# Shaping a nanobody against an acyl carrier protein

A serine at the tip of a helix marks this site, the one on which acyl carrier proteins normally carry their phosphopantetheine arm. The target comes from Sphingomonadales, and the binder is a 126-residue nanobody. Every structure and every change in binding described here is computed, and none has been confirmed by measurement.

Target sequence: MSSDPQTGSVVETSATDTDATLRAILRDVLALDAAKVASFDADTGLFGYLPELDSMAVAGLLTEMEDRLDIIIDDDEVDGEMLETYGALLAFSEAKRGQ

Starting nanobody: DVQLVESGGGLVQAGGSLRVSCAASGRYFSALDMGWFRQAPGKEREFVAAIMGKTGGTYYADSVKGRFTISRDSAKNTVYLQMNSLKPEDTAVYYCAATFFPPPPYITIPGLWSYWGQGTQVTVSS

A model of the two together, with the target as the first chain:
């Protein structure tokens, strides 16, 4: 009874579970427009570039990442480099989930 | 999220010493930069001292350098300001402040600090 909707083109979103979840976290925590978050690439600046990600948002963002990605972020892992670009934050998140 | 509670203020004679404390609660304390600002009646809030969360580096306003020492006890999530050789012009409400990743050299700007305590009064009598 389930049907296979594939029709001869292999077109799937290349977003990983982590990538899609992280974009949703950023949208929700920072109250960003969905189209804006969808446009982020690896070089997109975050902390210091994106005005919505200020110092007050940092702890909330990290807490939501722990909850929604099911990871543990230790205090000594938190620095400006992990928050500098979307690519850096995604790489950090993928590394933590691979543990 | 982050909450700051100061203690240790009071009345002290000129030339005396006092230590104020700031206990922080919340997550990721080791990544917080913490500092002290003060405000005398009728004056702007001014920077006193800061200690960087990651590096442990310390910074002081010129008016307090050599007399005040900021330190951190990470086990207690607490920052201290030891104030020696106190002068009447040190009389102020002392505020603890904290923030994540302030861009240098902006640590002296109050508006770039995200979390603030209620303040503790320090009064230096002549």

Numbering runs sequentially along each chain, with no antibody scheme. Each round makes replacements in the baseline, the best nanobody so far. Replaced residues are always the binder's, and the residues they touch are the target's.

## CDR3 and the surface around target Ser55

Phe101 rests among target Phe47, Val58, Val78, Asp79 and Leu83, while Tyr115 grazes Ser55 and Met56. Is Phe101 to Leu, with Tyr115 to Arg, predicted to improve on the baseline? No, it is a step backward. No reliable pose emerges, perhaps because leucine fills this mostly hydrophobic pocket less fully than a ring.

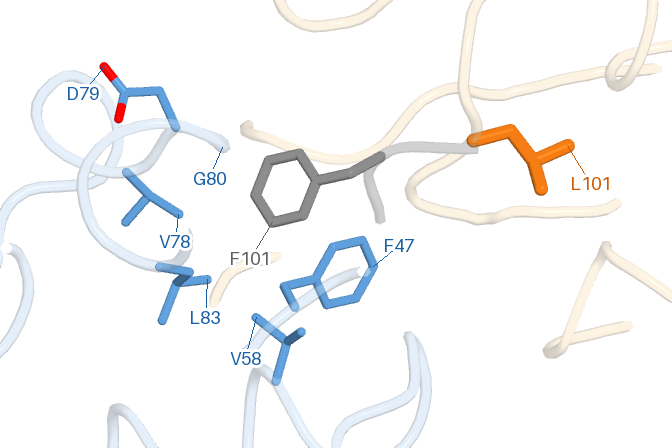
Phe101 to Leu, overlaid on the earlier pose, with the old side chain gray, the new one orange, and target residues including Phe47, Val58 and Leu83 blue. The close-ups each come from a single predicted structure, whose polar contacts are dashed; the discussion ignores those that don't recur across predictions.

Gly53 has no steady contact, and Ser114 hydrogen-bonds to target Ser55. Would Gly53 to Ser with Ser114 to Ala make a stronger or weaker candidate? Stronger, the prediction says, and both are kept. Ser53 makes no lasting contact, while Ala114 lies against target Ser55 and Met56, where a methyl group may suit the methionine.

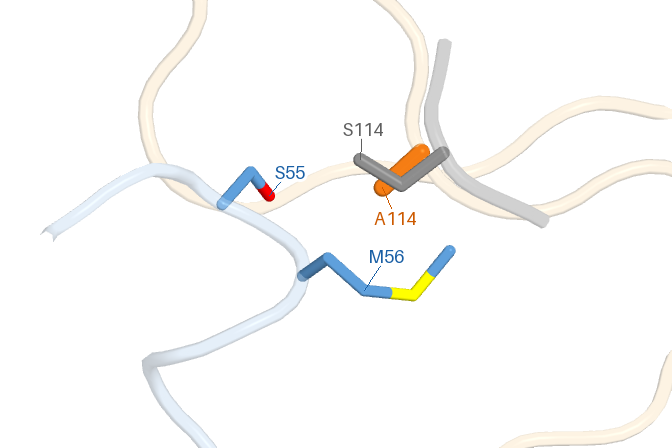
Ser114 to Ala beside target Ser55 and Met56.

## CDR1 and its neighbors on the helical face

Tyr28 lies on target Ala59, Leu62 and Ile73, hydrogen-bonding to Glu66 and the Leu62 backbone. Phe100 touches Ser55 and Val58, Ala114 touches Ser55 and Met56, and Tyr115 touches Met56. Should we expect a boost from Tyr28 to Lys, Phe100 to Ala, Ala114 to Gly and Tyr115 to Phe? No, expect a steep decline. The pose becomes uncertain, plausibly because two rings leave nonpolar surfaces.

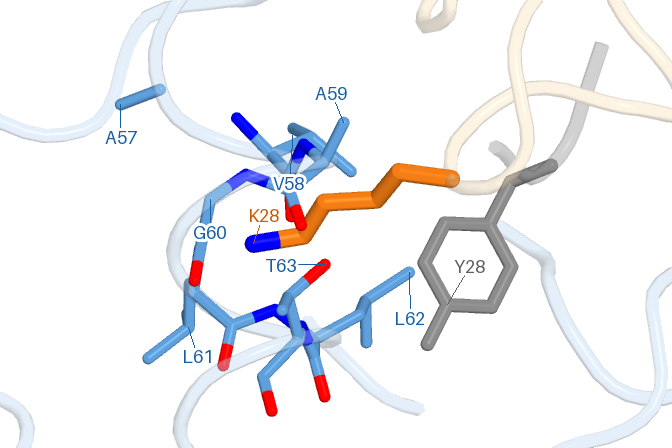
Tyr28 to Lys, overlaid on the earlier pose near target Ala59, Leu62 and Thr63.

Ser30 meets target Asp75 through backbone and side chain, and Pro102 has no steady partner. Do Ser30 to Gly and Pro102 to Leu weaken or strengthen the predicted grip? They strengthen it greatly and enter the baseline. Gly30 keeps the backbone bond, Leu102 finds no partner, and binder Lys54 gains a salt bridge to target Asp79. The loops may settle differently, but neither replacement can take sole credit.

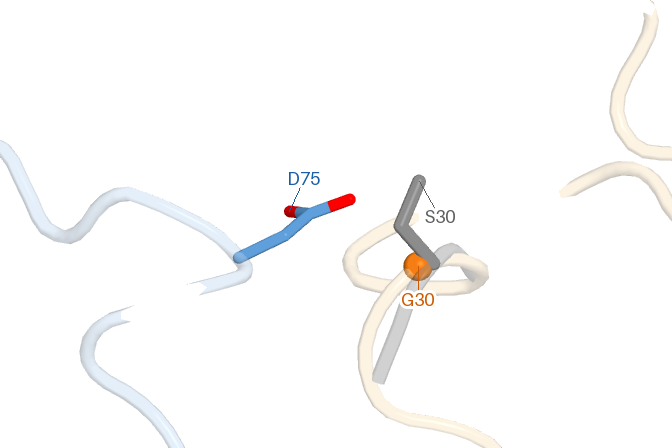
Ser30 to Gly beside target Asp75.

Tyr28 still covers target Ala59, Leu62 and Ile73, while Phe100 touches Val58 and bonds to Ser55 through its backbone. Would Tyr28 to Trp with Phe100 to Tyr be a step backward? Yes, predicted binding worsens. Tyr100 keeps the old contacts and Trp28 spreads to target Thr63, Asp75 and Val78, but the hydrogen bond to Glu66 and the Lys54 salt bridge disappear. The larger ring may shift the fit.

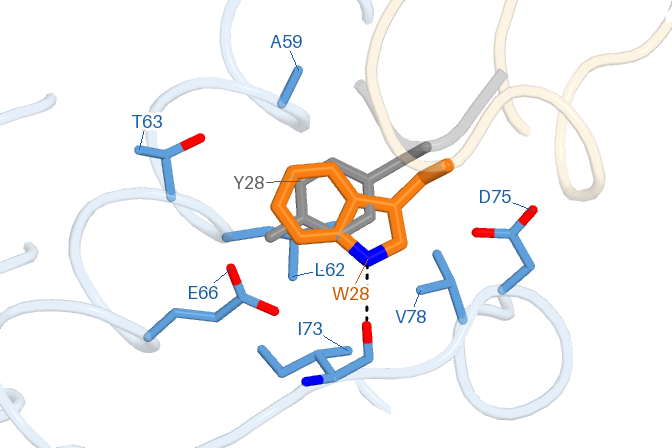
Tyr28 to Trp among target Ala59, Leu62, Glu66 and Ile73.

Gly30 bonds to target Asp75, Lys54 pairs with Asp79, and Phe100 and Phe101 share Val58. Are Gly30 to Leu, Lys54 to Asp, Phe100 to Tyr and Phe101 to Tyr a predicted improvement? No, they are a long step backward. No dependable pose remains, and repulsion between Asp54 and target Asp79 is one possible cause.

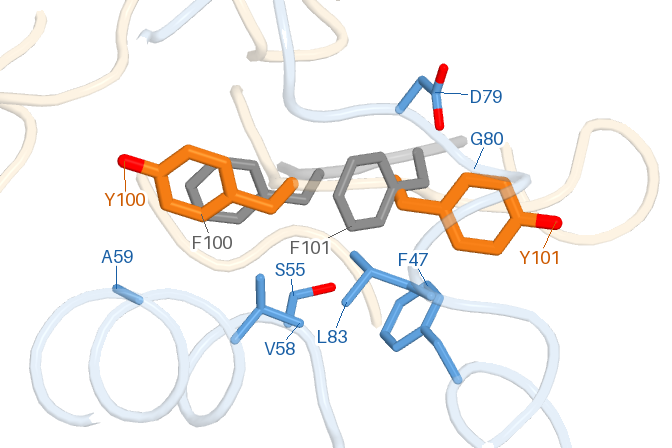
Phe101 to Tyr and Phe100 to Tyr near target Phe47, Ser55 and Val58.

Tyr28 sits on target Leu62 and its neighbors, and Tyr115 on Met56. Would Tyr28 to Leu with Tyr115 to Val give a stronger or weaker candidate? Much weaker, by prediction. The binder cannot be placed with confidence, suggesting that hydrophobicity alone may not substitute for a broad ring.

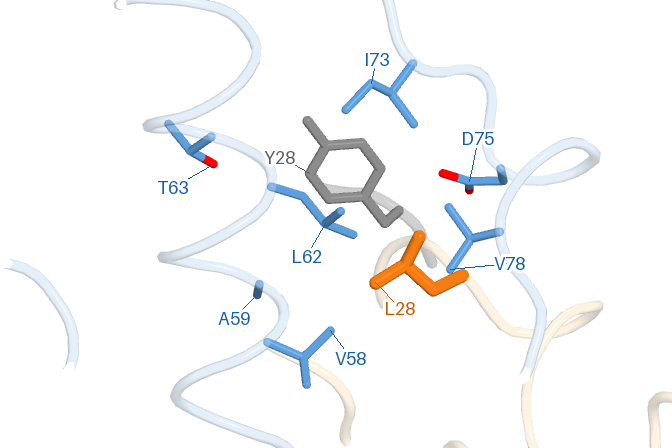
Tyr28 to Leu near target Ala59, Leu62 and Ile73.

## The pocket and the acidic rim

Phe100 leans on target Val58, and Phe101 reaches toward Phe47 and Leu83. Should we expect Phe100 to Tyr with Phe101 to Gly to boost binding? No, expect a sharp drop. No convincing pose forms. Tyr100 has appeared in a settled complex before, so the emptied pocket is the likelier cause.

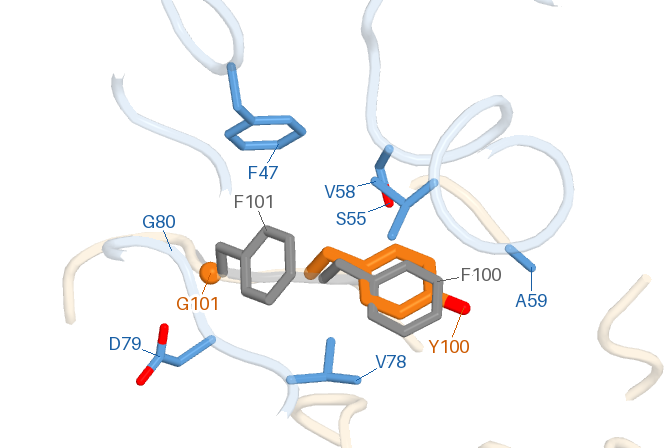
Phe101 to Gly and Phe100 to Tyr, overlaid on the earlier pose near target Phe47, Val58 and Val78.

Gly30 bonds to target Asp75, and Phe100 contacts Ser55 and Val58. What do Gly30 to Gln and Phe100 to Leu do to the modelled grip? They weaken it severely. The pose is unresolved; glutamine may crowd the loop, or leucine may cover the helix poorly.

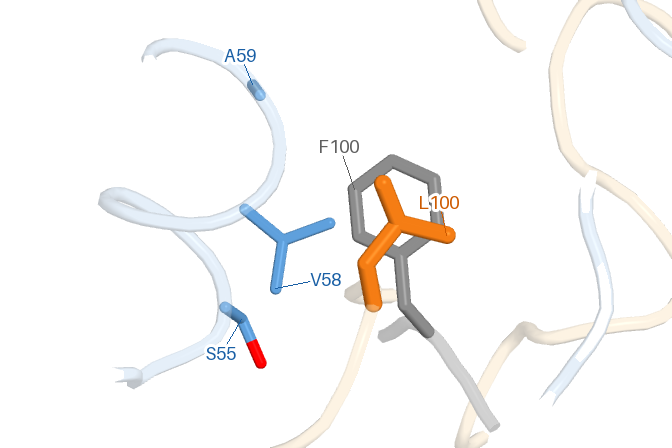
Phe100 to Leu near target Ser55, Val58 and Ala59.

Tyr28 hydrogen-bonds to target Glu66 and Leu62, Gly30 to Asp75, and Thr99 to Ser55, while Gly111 has no regular partner. Would Tyr28 to Phe, Gly30 to Ser, Thr99 to Val and Gly111 to Asp be a step backward? No, the prediction is more like standing still, and the baseline stays. Phe28 loses its hydrogen bonds but adds target Asp75 and Val78 to its packing. Ser30 keeps the backbone bond, Val99 only brushes Ser55, and Asp111 stays clear. The lost bonds may be dispensable, or offset by other changes.

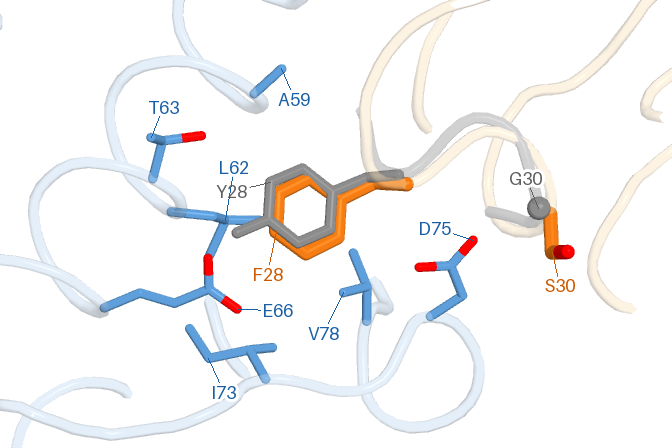
Tyr28 to Phe and Gly30 to Ser near target Leu62, Ile73 and Asp75.

Tyr28 covers target Ala59, Leu62 and Ile73, and Lys54 pairs with Asp79. Is Tyr28 to Gly with Lys54 to His predicted to improve matters? No, it is a major setback. No trustworthy pose appears, probably because glycine bares the patch and mostly neutral histidine offers little charge.

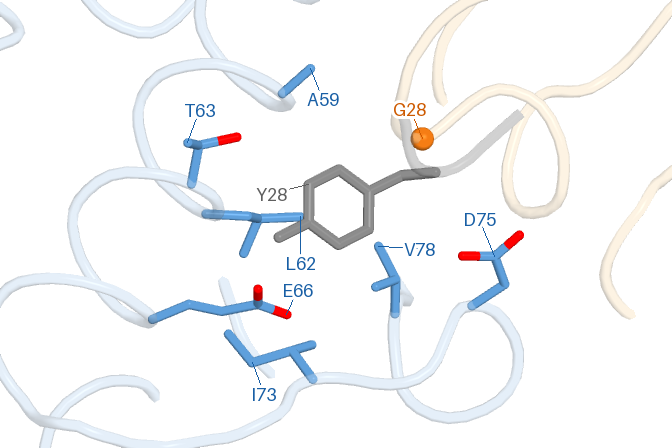
Tyr28 to Gly, overlaid on the earlier pose near target Ala59, Leu62 and Ile73.

Tyr28 both packs on that patch and bonds to target Glu66, whereas Pro110 has no steady contact. Would Tyr28 to Phe with Pro110 to Glu be stronger or weaker? Stronger in the model, and both carry forward. Phe28 lies on target Ala59, Leu62, Ile73 and Val78, so the ring seems to matter more than the hydroxyl. Glu110 makes no lasting contact, and its share is unknown.

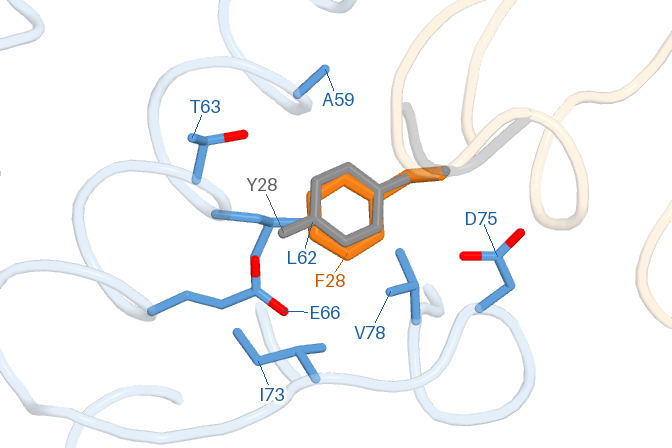
Tyr28 to Phe among target Ala59, Leu62, Ile73 and Val78.

## Target Val58, Ala59 and the flanking surface

Gly30 bonds to target Asp75, and Phe100 now covers Val58 and Ala59. Should we expect a boost from Gly30 to Ala with Phe100 to Gln? No, expect a heavy loss. The pose is left in doubt, perhaps because a polar amide suits those nonpolar residues badly.

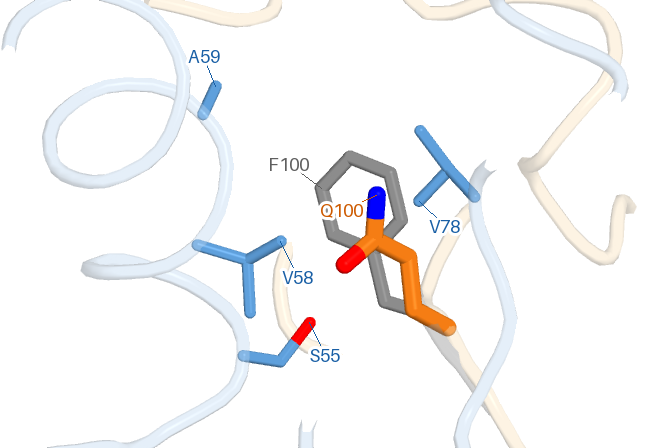
Phe100 to Gln, overlaid on the earlier pose near target Ser55, Val58 and Ala59.

Phe100 covers that same target pair, and Tyr115 rests on Met56. Do Phe100 to Asn and Tyr115 to Met loosen or tighten the predicted grip? They loosen it greatly. No clear pose results, and short, polar asparagine probably cannot replace the ring's packing.

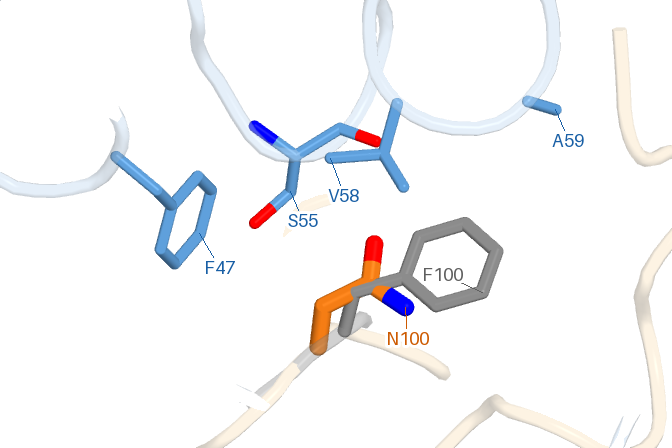
Phe100 to Asn near target Ser55, Val58 and Ala59.

Gly30 meets target Asp75, Ala31 touches Val78, Phe100 lies on Val58, and Phe101 fills its pocket. Would Gly30 to Pro, Ala31 to Ile, Phe100 to Ile and Phe101 to Lys be a step backward? Yes, predicted binding worsens drastically. No pose is credible. Proline lacks a backbone NH to donate, and lysine would bring charge into a greasy pocket; either could contribute.

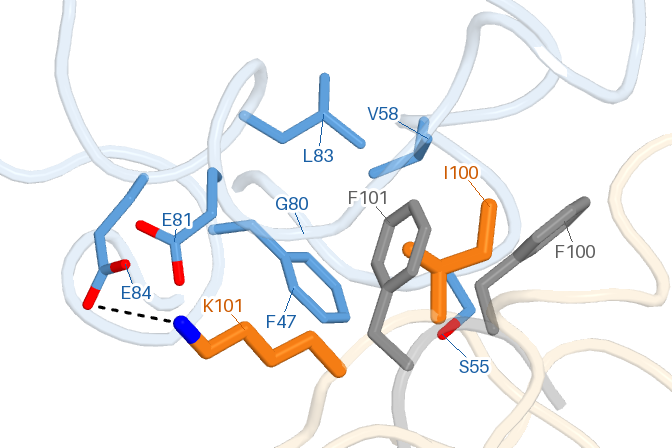
Phe101 to Lys and Phe100 to Ile near target Phe47, Val58 and Leu83.

Phe29 skims target Asp75, Thr99 bonds to Ser55, and Phe100 and Phe101 flank Val58. Are Phe29 to Ile, Thr99 to Ile, Phe100 to Thr and Phe101 to Asp a predicted improvement? No, they fall far behind. The binder finds no secure placement, plausibly because both CDR3 rings go and Asp101 would face target Asp79.

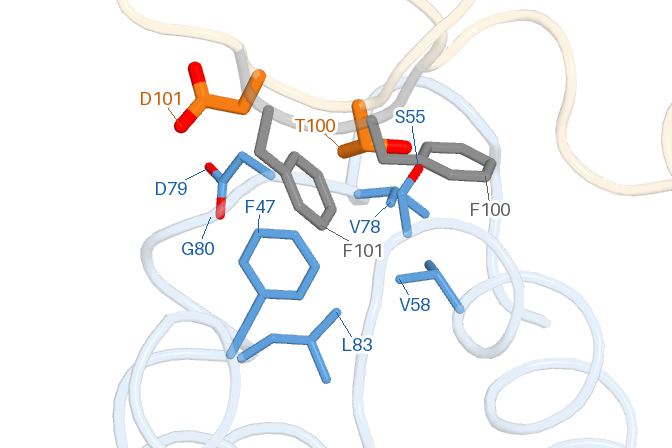
Phe101 to Asp and Phe100 to Thr, overlaid on the earlier pose near target Phe47, Val58 and Asp79.

Lys54 forms a salt bridge with target Asp79, and Phe100 covers Val58 and Ala59. Would Lys54 to Phe with Phe100 to Trp be a stronger or weaker candidate? Far weaker, the model indicates. Phe54 lies against target Val78 and Asp79 without a charge to pair. Trp100 packs against Ser55, Val58 and Ala59, but neighboring Phe101 loses Val58, hinting at crowding.

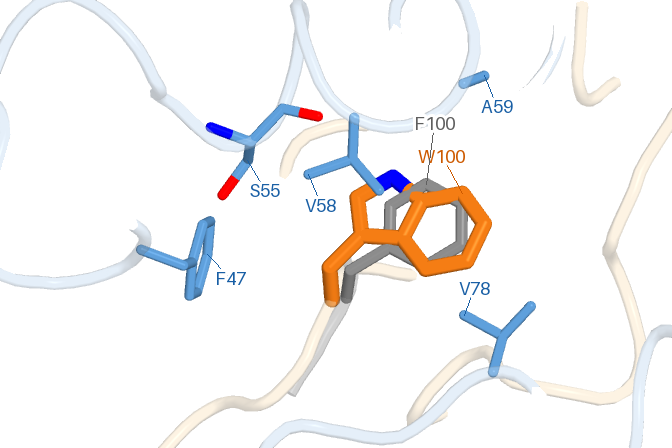
Phe100 to Trp near target Ser55, Val58 and Ala59.

Phe29 skims target Asp75 and Thr99 bonds to Ser55, while Pro103 and Ile109 lack steady contacts. Should we expect a boost from Phe29 to Lys, Thr99 to Val, Pro103 to Asp and Ile109 to Asp? Yes, a boost is predicted, and all four are kept. Lys29 and Val99 only graze their partners, the aspartates stay clear, and Phe100 gains packing on target Ser55. These small contact changes do not readily explain the gain.

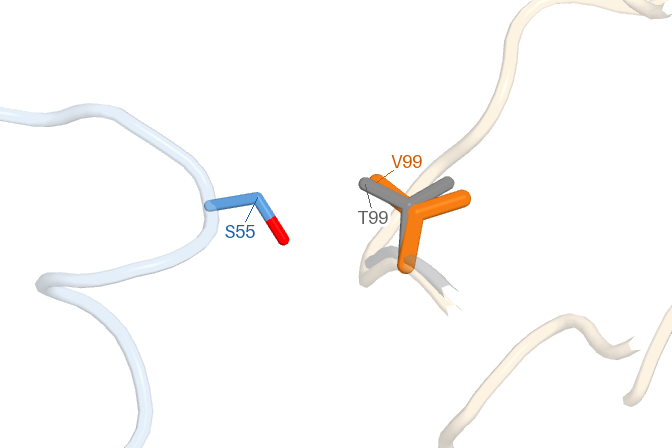
Thr99 to Val beside target Ser55.

Arg27 pairs with target Glu66, Gly30 bonds to Asp75, and Ala114 and Tyr115 touch Met56. How do Arg27 to Lys, Gly30 to Pro, Ala114 to Gln and Tyr115 to Phe affect the predicted grip? They weaken it greatly. Lys27 keeps the salt bridge, and Gln114 and Phe115 still reach Met56. Pro30 touches Asp75 but loses the backbone bond, a likely contributor, and Phe100 slips off target Ala59.

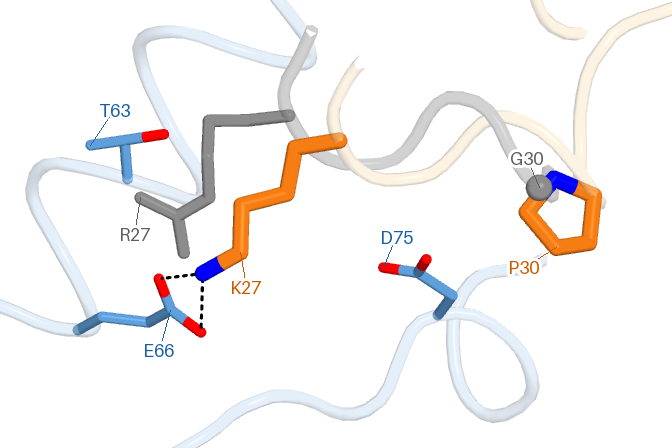
Arg27 to Lys and Gly30 to Pro near target Glu66 and Asp75.

## The whole interface

The best design carries Phe28, Lys29, Gly30, Ser53, Val99, Leu102, Asp103, Asp109, Glu110 and Ala114. Its modelled interface is confident, and it is predicted to bind far better than the start.

Final nanobody: DVQLVESGGGLVQAGGSLRVSCAASGRFKGALDMGWFRQAPGKEREFVAAIMSKTGGTYYADSVKGRFTISRDSAKNTVYLQMNSLKPEDTAVYYCAAVFFLDPPYITDEGLWAYWGQGTQVTVSS

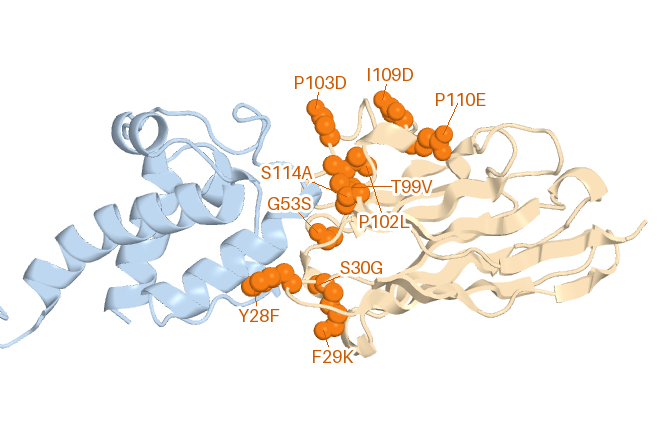
The final complex, with the target pale blue, the binder pale orange, and side chains that differ from the start as orange spheres.

Every round combines replacements, so preferences at single positions are inferences. The predictions favor three phenylalanines on the binder: Phe28 over target Ala59, Leu62, Ile73 and Val78; Phe100 along Ser55, Val58 and Ala59; and Phe101 in the pocket lined by Phe47, Val58, Val78 and Leu83. Tyrosine is also workable at 28.

Around these rings, the predictions favor binder Arg27 facing target Glu66, Lys54 near Asp76 and Asp79, and a glycine at 30 whose backbone bonds to Asp75. Binder Ala31 sits against target Val78, and Ala114 and Tyr115 against Met56. Side-chain hydrogen bonds to target Ser55 appear dispensable.

The predictions argue against nonaromatic side chains or tryptophan at binder positions 28 and 100, replacing Phe101, proline or bulk at 30, and removing the positive charge at 54.